# A minibinder against a ricin B lectin domain-containing protein from Rhizoctonia solani

The surface that the binder covers on this Rhizoctonia solani ricin B lectin domain-containing protein has two parts: a loop-rich patch of aromatic, aliphatic and amide side chains, and a lysine-rich stretch of loop and strand near the C terminus.

Target sequence: MGIEPGLYNINNGNNNYAMMMYANNAENIPIVCVPNPNGQTQFTVEESGKGTNRYIIKSDVFKYNVGAAPDNLQKQDYPFTSLEEFEWSIEPAGTDLYKIHIPNMDAYWFLPDGPSETRILIQGAQGRPAEIWKMVKVDTKKSKSYRTHGGKIYLR

Starting binder sequence: GITLEELKKRAKKNLSQERRYAKRAGVDSDAVDDLYKKLRREIDNIEYEGDDDDDDDNEALLNFVNRLIAKKFSELADEYEKEKARQ

Computed backbone of the complex, before any changes:
Amino acid sequence: MGIEPGLYNINNGNNNYAMMMYANNAENIPIVCVPNPNGQTQFTVEESGKGTNRYIIKSDVFKYNVGAAPDNLQKQDYPFTSLEEFEWSIEPAGTDLYKIHIPNMDAYWFLPDGPSETRILIQGAQGRPAEIWKMVKVDTKKSKSYRTHGGKIYLR
Amino acid sequence: GITLEELKKRAKKNLSQERRYAKRAGVDSDAVDDLYKKLRREIDNIEYEGDDDDDDDNEALLNFVNRLIAKKFSELADEYEKEKARQ
């Protein structure tokens, strides 16, 4: 079955996590990978309701979705920030492992070798390990409370 | 799990990274630094209510704090862009 809806860090191999670059009221900012999870690496994955294994990927923090330009892949061969919802296929590829692609297209997320903040690319499948993404559930459940008023923060 | 002290250390490291990202994106540097100082104090002042000191819960707290940091800088950037548009 497909991925359970929820909040995820999207990991590619050792120390590579998809991150929404600071969006400062701008669309079309490429999604990159960084070595450590942080607040910008947390993505909400929810079902689109339009087909099997079809999802919307969005930032829980920013007002942006992860989108793509299927009709312009020669120039925009990367996922990017978008104010519009974009439907992705997220298909199982093993335990907690998935391939992420534009529905009905040979257009898969792939992370090339590179430094921190290397852009995620969208390419035809070639059976490469860097086409496989581990969806790591973000732990948000906490039973205790604390506050910042008087030095404590409430968690929910 | 991680300790509360390790949580604070990691959260402040992430806070410094978010500060740099916001400045690189062009957000007003003084406003970024003011928010940084405020959030740094809030992180330093995190305490548990009562005697519940379970290291296993601190991973979830760190995730929440990191989201809060990112959200605050995003809100600052939005305010800055709105102010620029009026000028």

In the starting design, binder helix 1 lies against target M19, Y22 and E117. The binder's strand and the following loop run along target K144 to R147, while helix 3 spans both parts, from target L155 past D60, V61 and F62 to N24.

Every statement about binding here rests on a computed assessment of the interface, and the structures too are predicted rather than measured. Each mutant is made from, and compared with, the best design so far, called the template. Residues belong to the binder unless marked as the target's.

## The helical faces

The first mutant carries N to T at position 14, Y to H at position 48 and A to R at position 70, and predicted binding is greatly reduced. In the template, N14 touches target N38, Y48 lies against target K144 and Y146, and A70 meets target G39. Arginine may be too large for that close approach, but the mutant cannot be placed reliably, so the cause is uncertain.

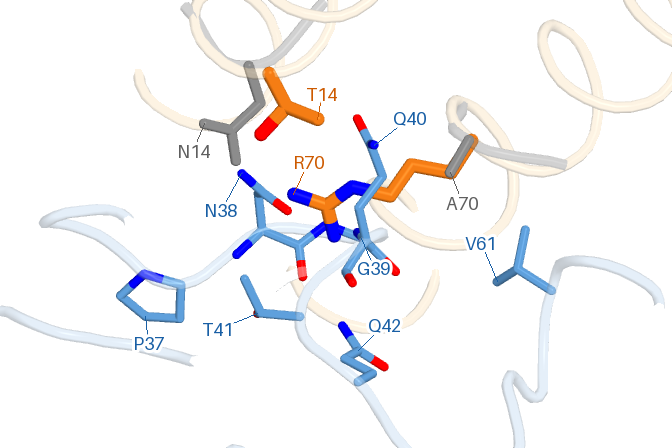
A to R at position 70 and N to T at position 14, overlaid on the template's pose, with old side chains gray, new ones orange and target residues, including N38 and G39, blue. The close-ups each come from a single predicted structure, whose polar contacts are dashed; the text goes by what most predictions agree on, which may be fewer bonds.

Substituting K to E at position 38, A to L at position 77 and K to A at position 82 is predicted to boost binding. In helix 2, K38 has no lasting contact, whereas E38 forms a salt bridge with target K152, so the charge reversal plausibly suits this basic stretch. In helix 3, L77 touches target N24 as alanine does, and position 82 stays off the target. All three substitutions enter the template.

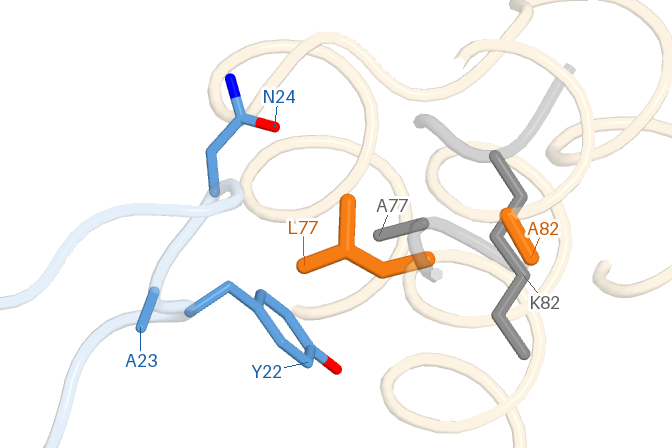
A to L at position 77 and K to A at position 82, with target Y22, A23 and N24.

With N to Q at position 58, R to N at position 67 and E to R at position 81, predicted binding falls sharply. Along helix 3, position 58 loses its hydrogen bond to target Y146, and position 67 trades packing against target L7 and V61 for hydrogen bonds to target Q42 and D60. R81 reaches the backbone of target A23 and N24, but the new polar contacts apparently do not compensate.

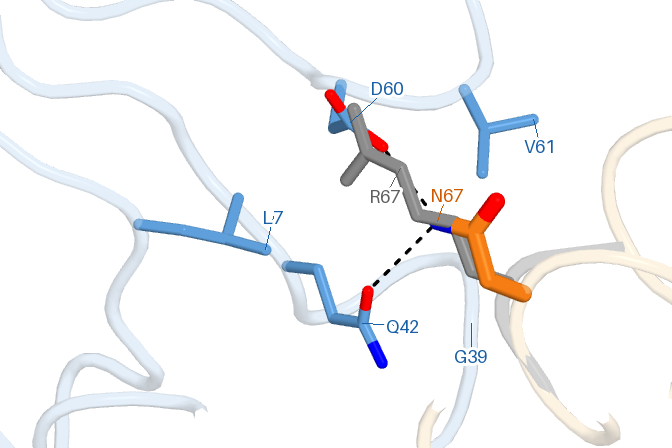
R to N at position 67, with target L7, Q42, D60 and V61.

## Along the target's C-terminal stretch

The pair E to Y at position 42 and D to W at position 52 is predicted to diminish binding. E42, in helix 2, hydrogen-bonds to the target backbone from G151 to I153. Tyrosine keeps some packing but loses those bonds, which a carboxylate is probably better suited to accept. In the loop, W52 gives up a glancing contact with target K144.

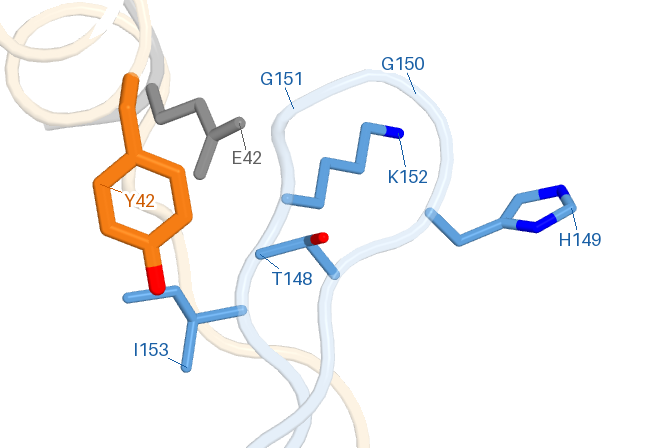
E to Y at position 42, with target T148 to I153.

Predicted binding is also reduced by E to Q at both positions 42 and 49. Q42 only rests against target T148, and Q49 loses the main-chain hydrogen bond to target S145 and the packing against target R147. Since glutamine is about the size of glutamate, lost charge is a likely cause.

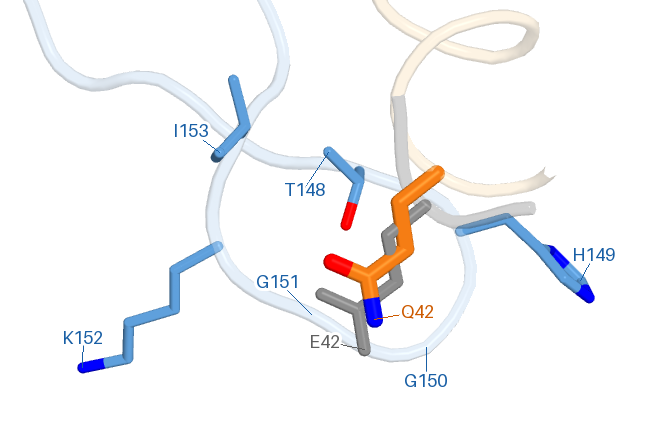
E to Q at position 42, with target T148 to I153.

Combining E to T at position 49, N to T at position 66 and S to L at position 74 strongly reduces predicted binding. T49 still contacts target S145 to R147, T66 still touches target N38, and L74 adds target V61 to its contact with target F62. These modest changes do not explain so large a loss, although an acid is again removed beside target R147.

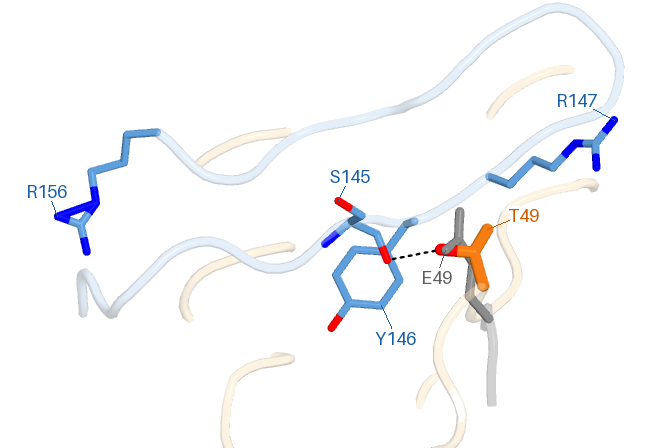
E to T at position 49, with target S145, Y146 and R147.

For F to L at position 64 with L to Q at position 77, predicted binding is reduced. The F64 ring lies against target Y154 and L155, whereas leucine meets target T140 and K142. Further along helix 3, position 77 shifts from target N24 to target Y22. Either change could be responsible.

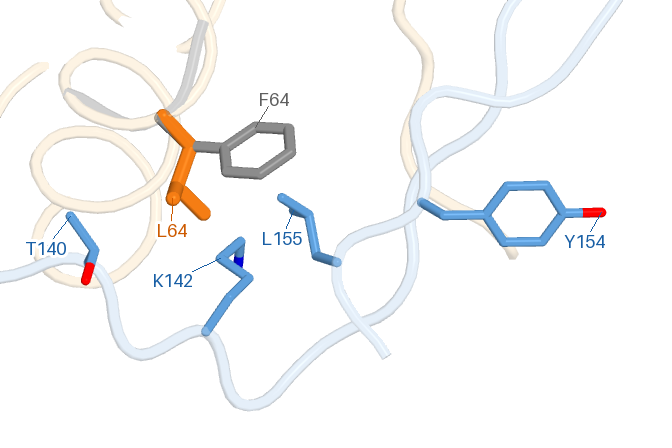
F to L at position 64, with target T140, K142, Y154 and L155.

## Helices 1 and 3 at the loop-rich patch

The mutant with Y to W at position 21 and L to E at position 68 has improved predicted binding. Like tyrosine, W21 covers target M19, M21 and Y22 and hydrogen-bonds to target E117, but it also reaches target V34 and Q40. E68 loses the contact that leucine makes with target I153. The broader ring, which still offers a hydrogen-bond donor, seems the likelier contributor, though it is not tested alone. Both substitutions are carried forward.

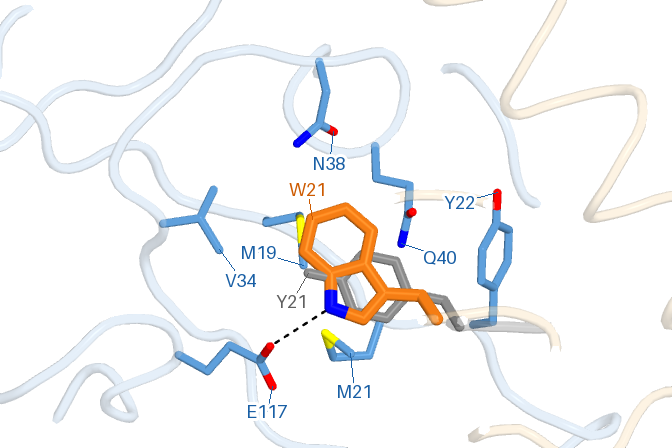
Y to W at position 21, with target M19, Y22, V34, Q40 and E117.

Changing I to N at position 46, N to Y at position 66 and E to Y at position 68 leaves predicted binding essentially unchanged. On the strand, position 46 loses its packing against target L155, while Y66 extends from target N38 to P37 and Y68 reaches target I153. Gains and losses may cancel, and the template is retained.

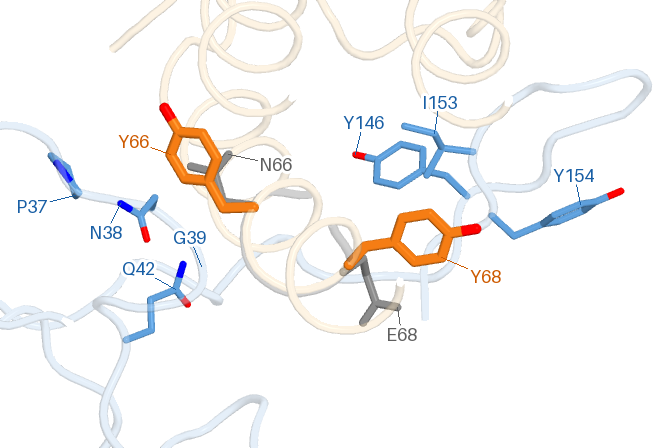
N to Y at position 66 and E to Y at position 68, with target P37, N38 and I153.

Together, E to H at position 18, E to Y at position 49 and E to S at position 81 are predicted to diminish binding greatly. H18 keeps helix 1 hydrogen-bonded to target Y22 and adds a bond to target Q40. The cost more probably lies with Y49, which loses the salt bridge to target R147 and all stable contact, or with the short S81, which no longer hydrogen-bonds to target N24.

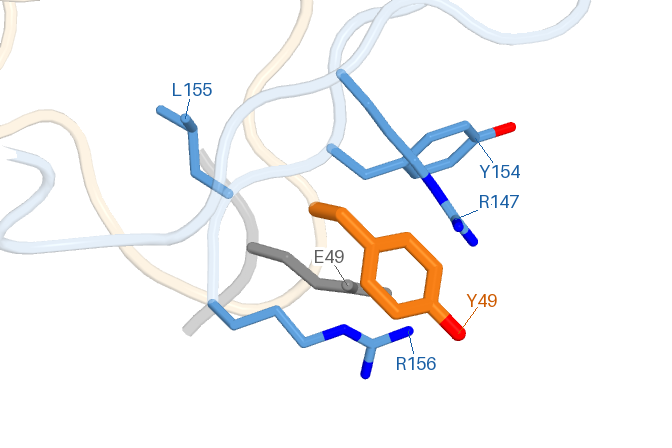
E to Y at position 49, with target R147, Y154 and L155.

## The acidic loop and helix 3

After D to E at position 57 and K to A at position 72, predicted binding is about the same. D57 touches target K144, and the longer glutamate adds hydrogen bonds to target S143 and the K144 backbone without evident benefit. Neither residue at position 72 engages the target.

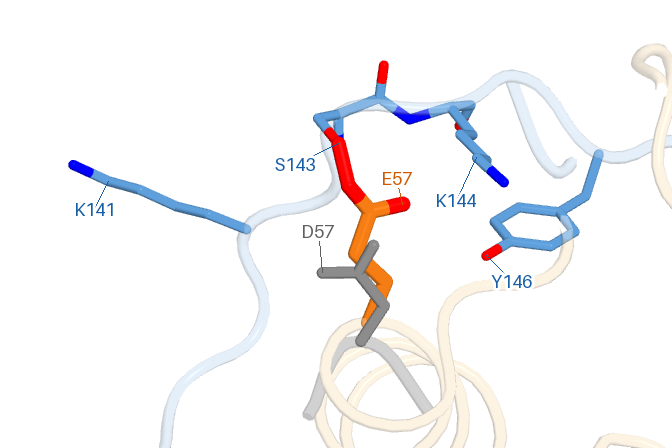
D to E at position 57, with target S143 and K144.

Pairing E to D at position 49 with S to L at position 74 likewise makes little difference to predicted binding. The shorter acid preserves the salt bridge to target R147, and L74 again covers target V61 and F62, while I46 loses contact with target L155. The template stays as it is.

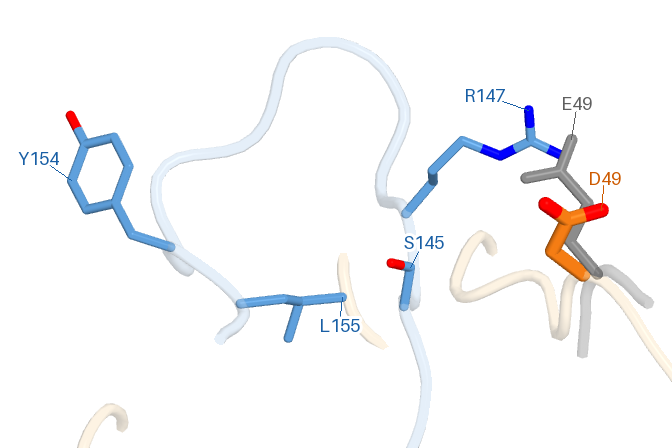
E to D at position 49, with target S145 and R147.

With R to K at position 67 and K to E at position 71, predicted binding holds level, and neither substitution is kept. Lysine maintains the salt bridge to target D60, suggesting that either base can serve. Position 71 touches target V61 whichever charge it bears.

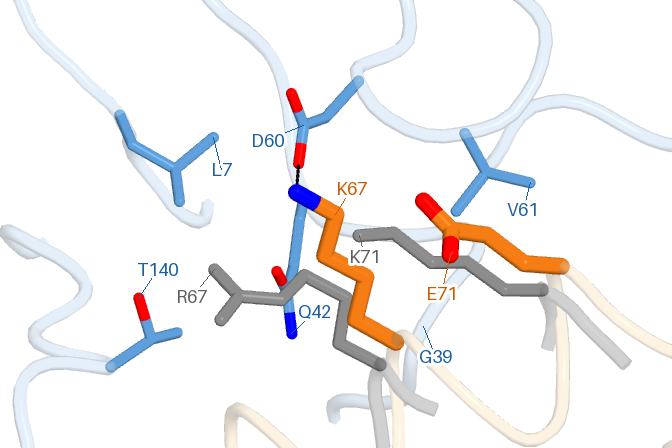
R to K at position 67 and K to E at position 71, with target D60 and V61.

Introducing S to L at position 74 with E to N at position 81 improves predicted binding. Serine touches only target F62, whereas leucine spans target Y22, V61 and F62, a cluster suited to a nonpolar side chain. N81 stays against target N24 without glutamate's hydrogen bond, and R67 gains one to target Q42. Because L74 also occurs in mutants that bring no gain, the credit belongs to the pair, and both join the template.

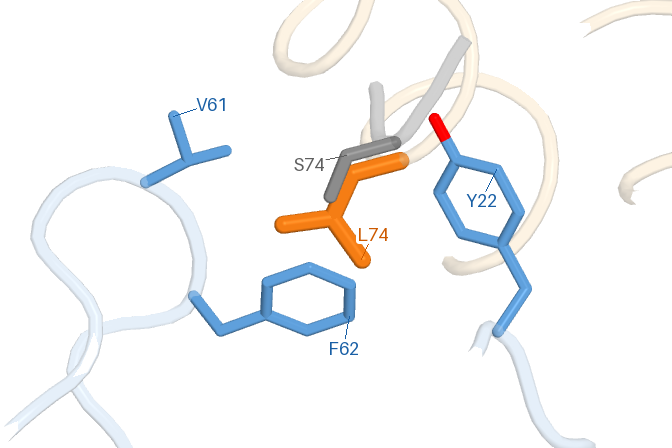
S to L at position 74, with target Y22, V61 and F62.

The substitutions D to W at position 53 and N to Y at position 63 cause a large drop in predicted binding. Loop position 53 only grazes target K144 in either form. N63 makes hydrogen bonds with target Q42 and the D139 backbone; tyrosine replaces them with wider packing and a bond to target D60. Meanwhile L39, I46 and Y48 each lose a contact with the target's C-terminal stretch, so the added bulk may disturb the overall fit.

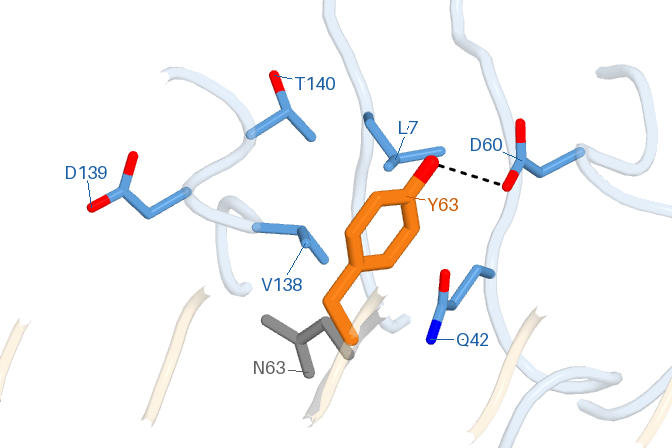
N to Y at position 63, with target Q42, D60, V138 and D139.

Exchanging acids, E to D at position 49 and D to E at position 57, leaves predicted binding much as it is. D49 keeps the main-chain bond to target S145 but no longer touches target Y146 or R147. E57 still hydrogen-bonds to target S143, though not to the target backbone as D57 does in this template. Neither is adopted.

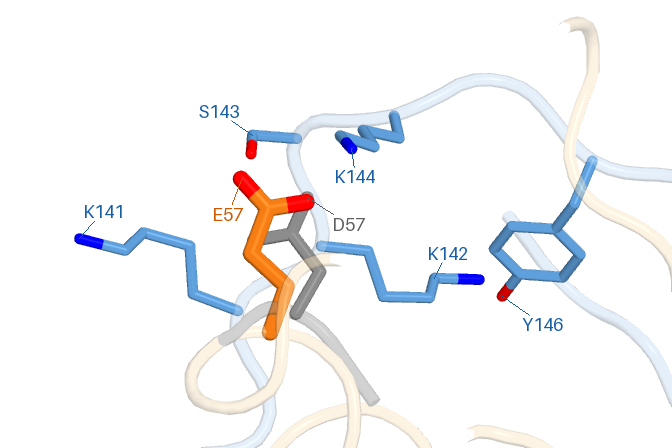
D to E at position 57, with target K142, S143 and K144.

## Aromatic contacts across the interface

For Y to V at position 48 with F to L at position 64, predicted binding is roughly unchanged, and the template stands. V48 keeps the strand against target Y146 but loses target K144, and L64 again shifts from target Y154 and L155 to T140 and K142. Neither ring appears essential in this setting.

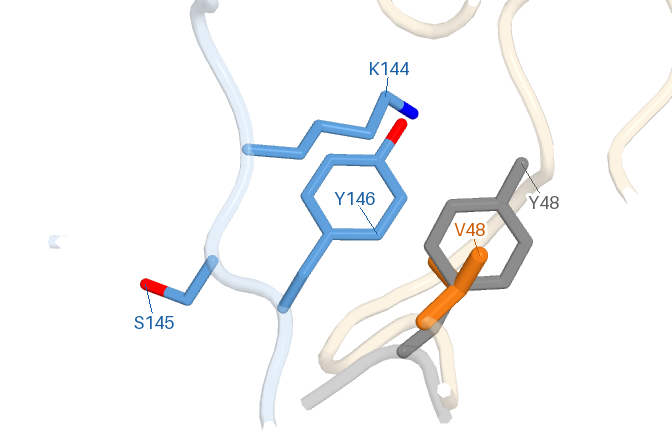
Y to V at position 48, with target K144, S145 and Y146.

Reverting W to Y at position 21 and N to E at position 81 is predicted to diminish binding sharply. Y21 touches target M21 but lacks tryptophan's contact with target V34 and its hydrogen bond to target E117, while position 81 remains against target N24. This supports a role for the indole without isolating it.

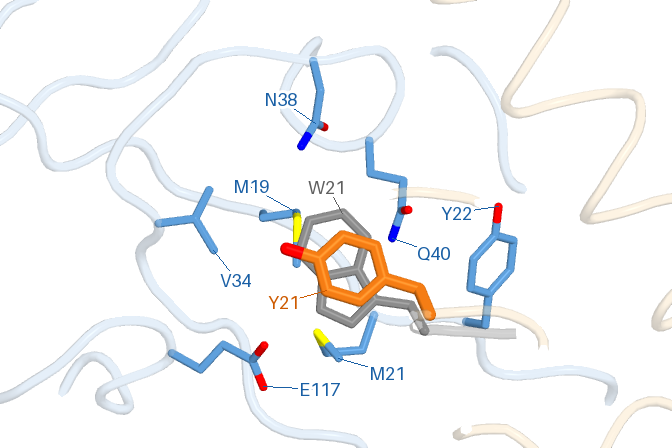
W to Y at position 21, with target M19, Y22, V34 and E117.

## The interface as a whole

The best design is the template carrying W21, E38, E68, L74, L77, N81 and A82. Its predicted binding is greatly improved over the start, and its interface is modelled with confidence.

Final binder sequence: GITLEELKKRAKKNLSQERRWAKRAGVDSDAVDDLYKELRREIDNIEYEGDDDDDDDNEALLNFVNREIAKKFLELLDEYNAEKARQ

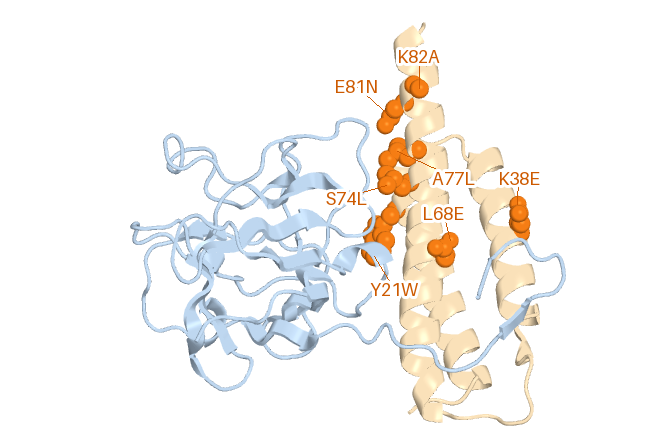
The final complex, with the target pale blue, the binder pale orange and side chains that differ from the start as orange spheres.

At the loop-rich patch, the predictions favor nonpolar cover around target Y22: tryptophan at position 21, which also bonds to target E117, and leucine at positions 74 and 77, accompanied by asparagine at 81. They also favor a base at position 67 opposite target D60, a compact amide at 63 and, less certainly, a small residue at 70.

Along the basic C-terminal stretch, they favor acids at positions 38, 42 and 49, with the binder's backbone paired to target S145 and R147. Either acid is tolerated at 49 and 57, and a salt bridge from 49 is not always present. Mutants that remove the charge at 42 or 49, shorten 67 to asparagine, or add bulk at 63 or 70 all have reduced predicted binding. These are the changes to avoid, bearing in mind that each preference is inferred from substitutions made in combination.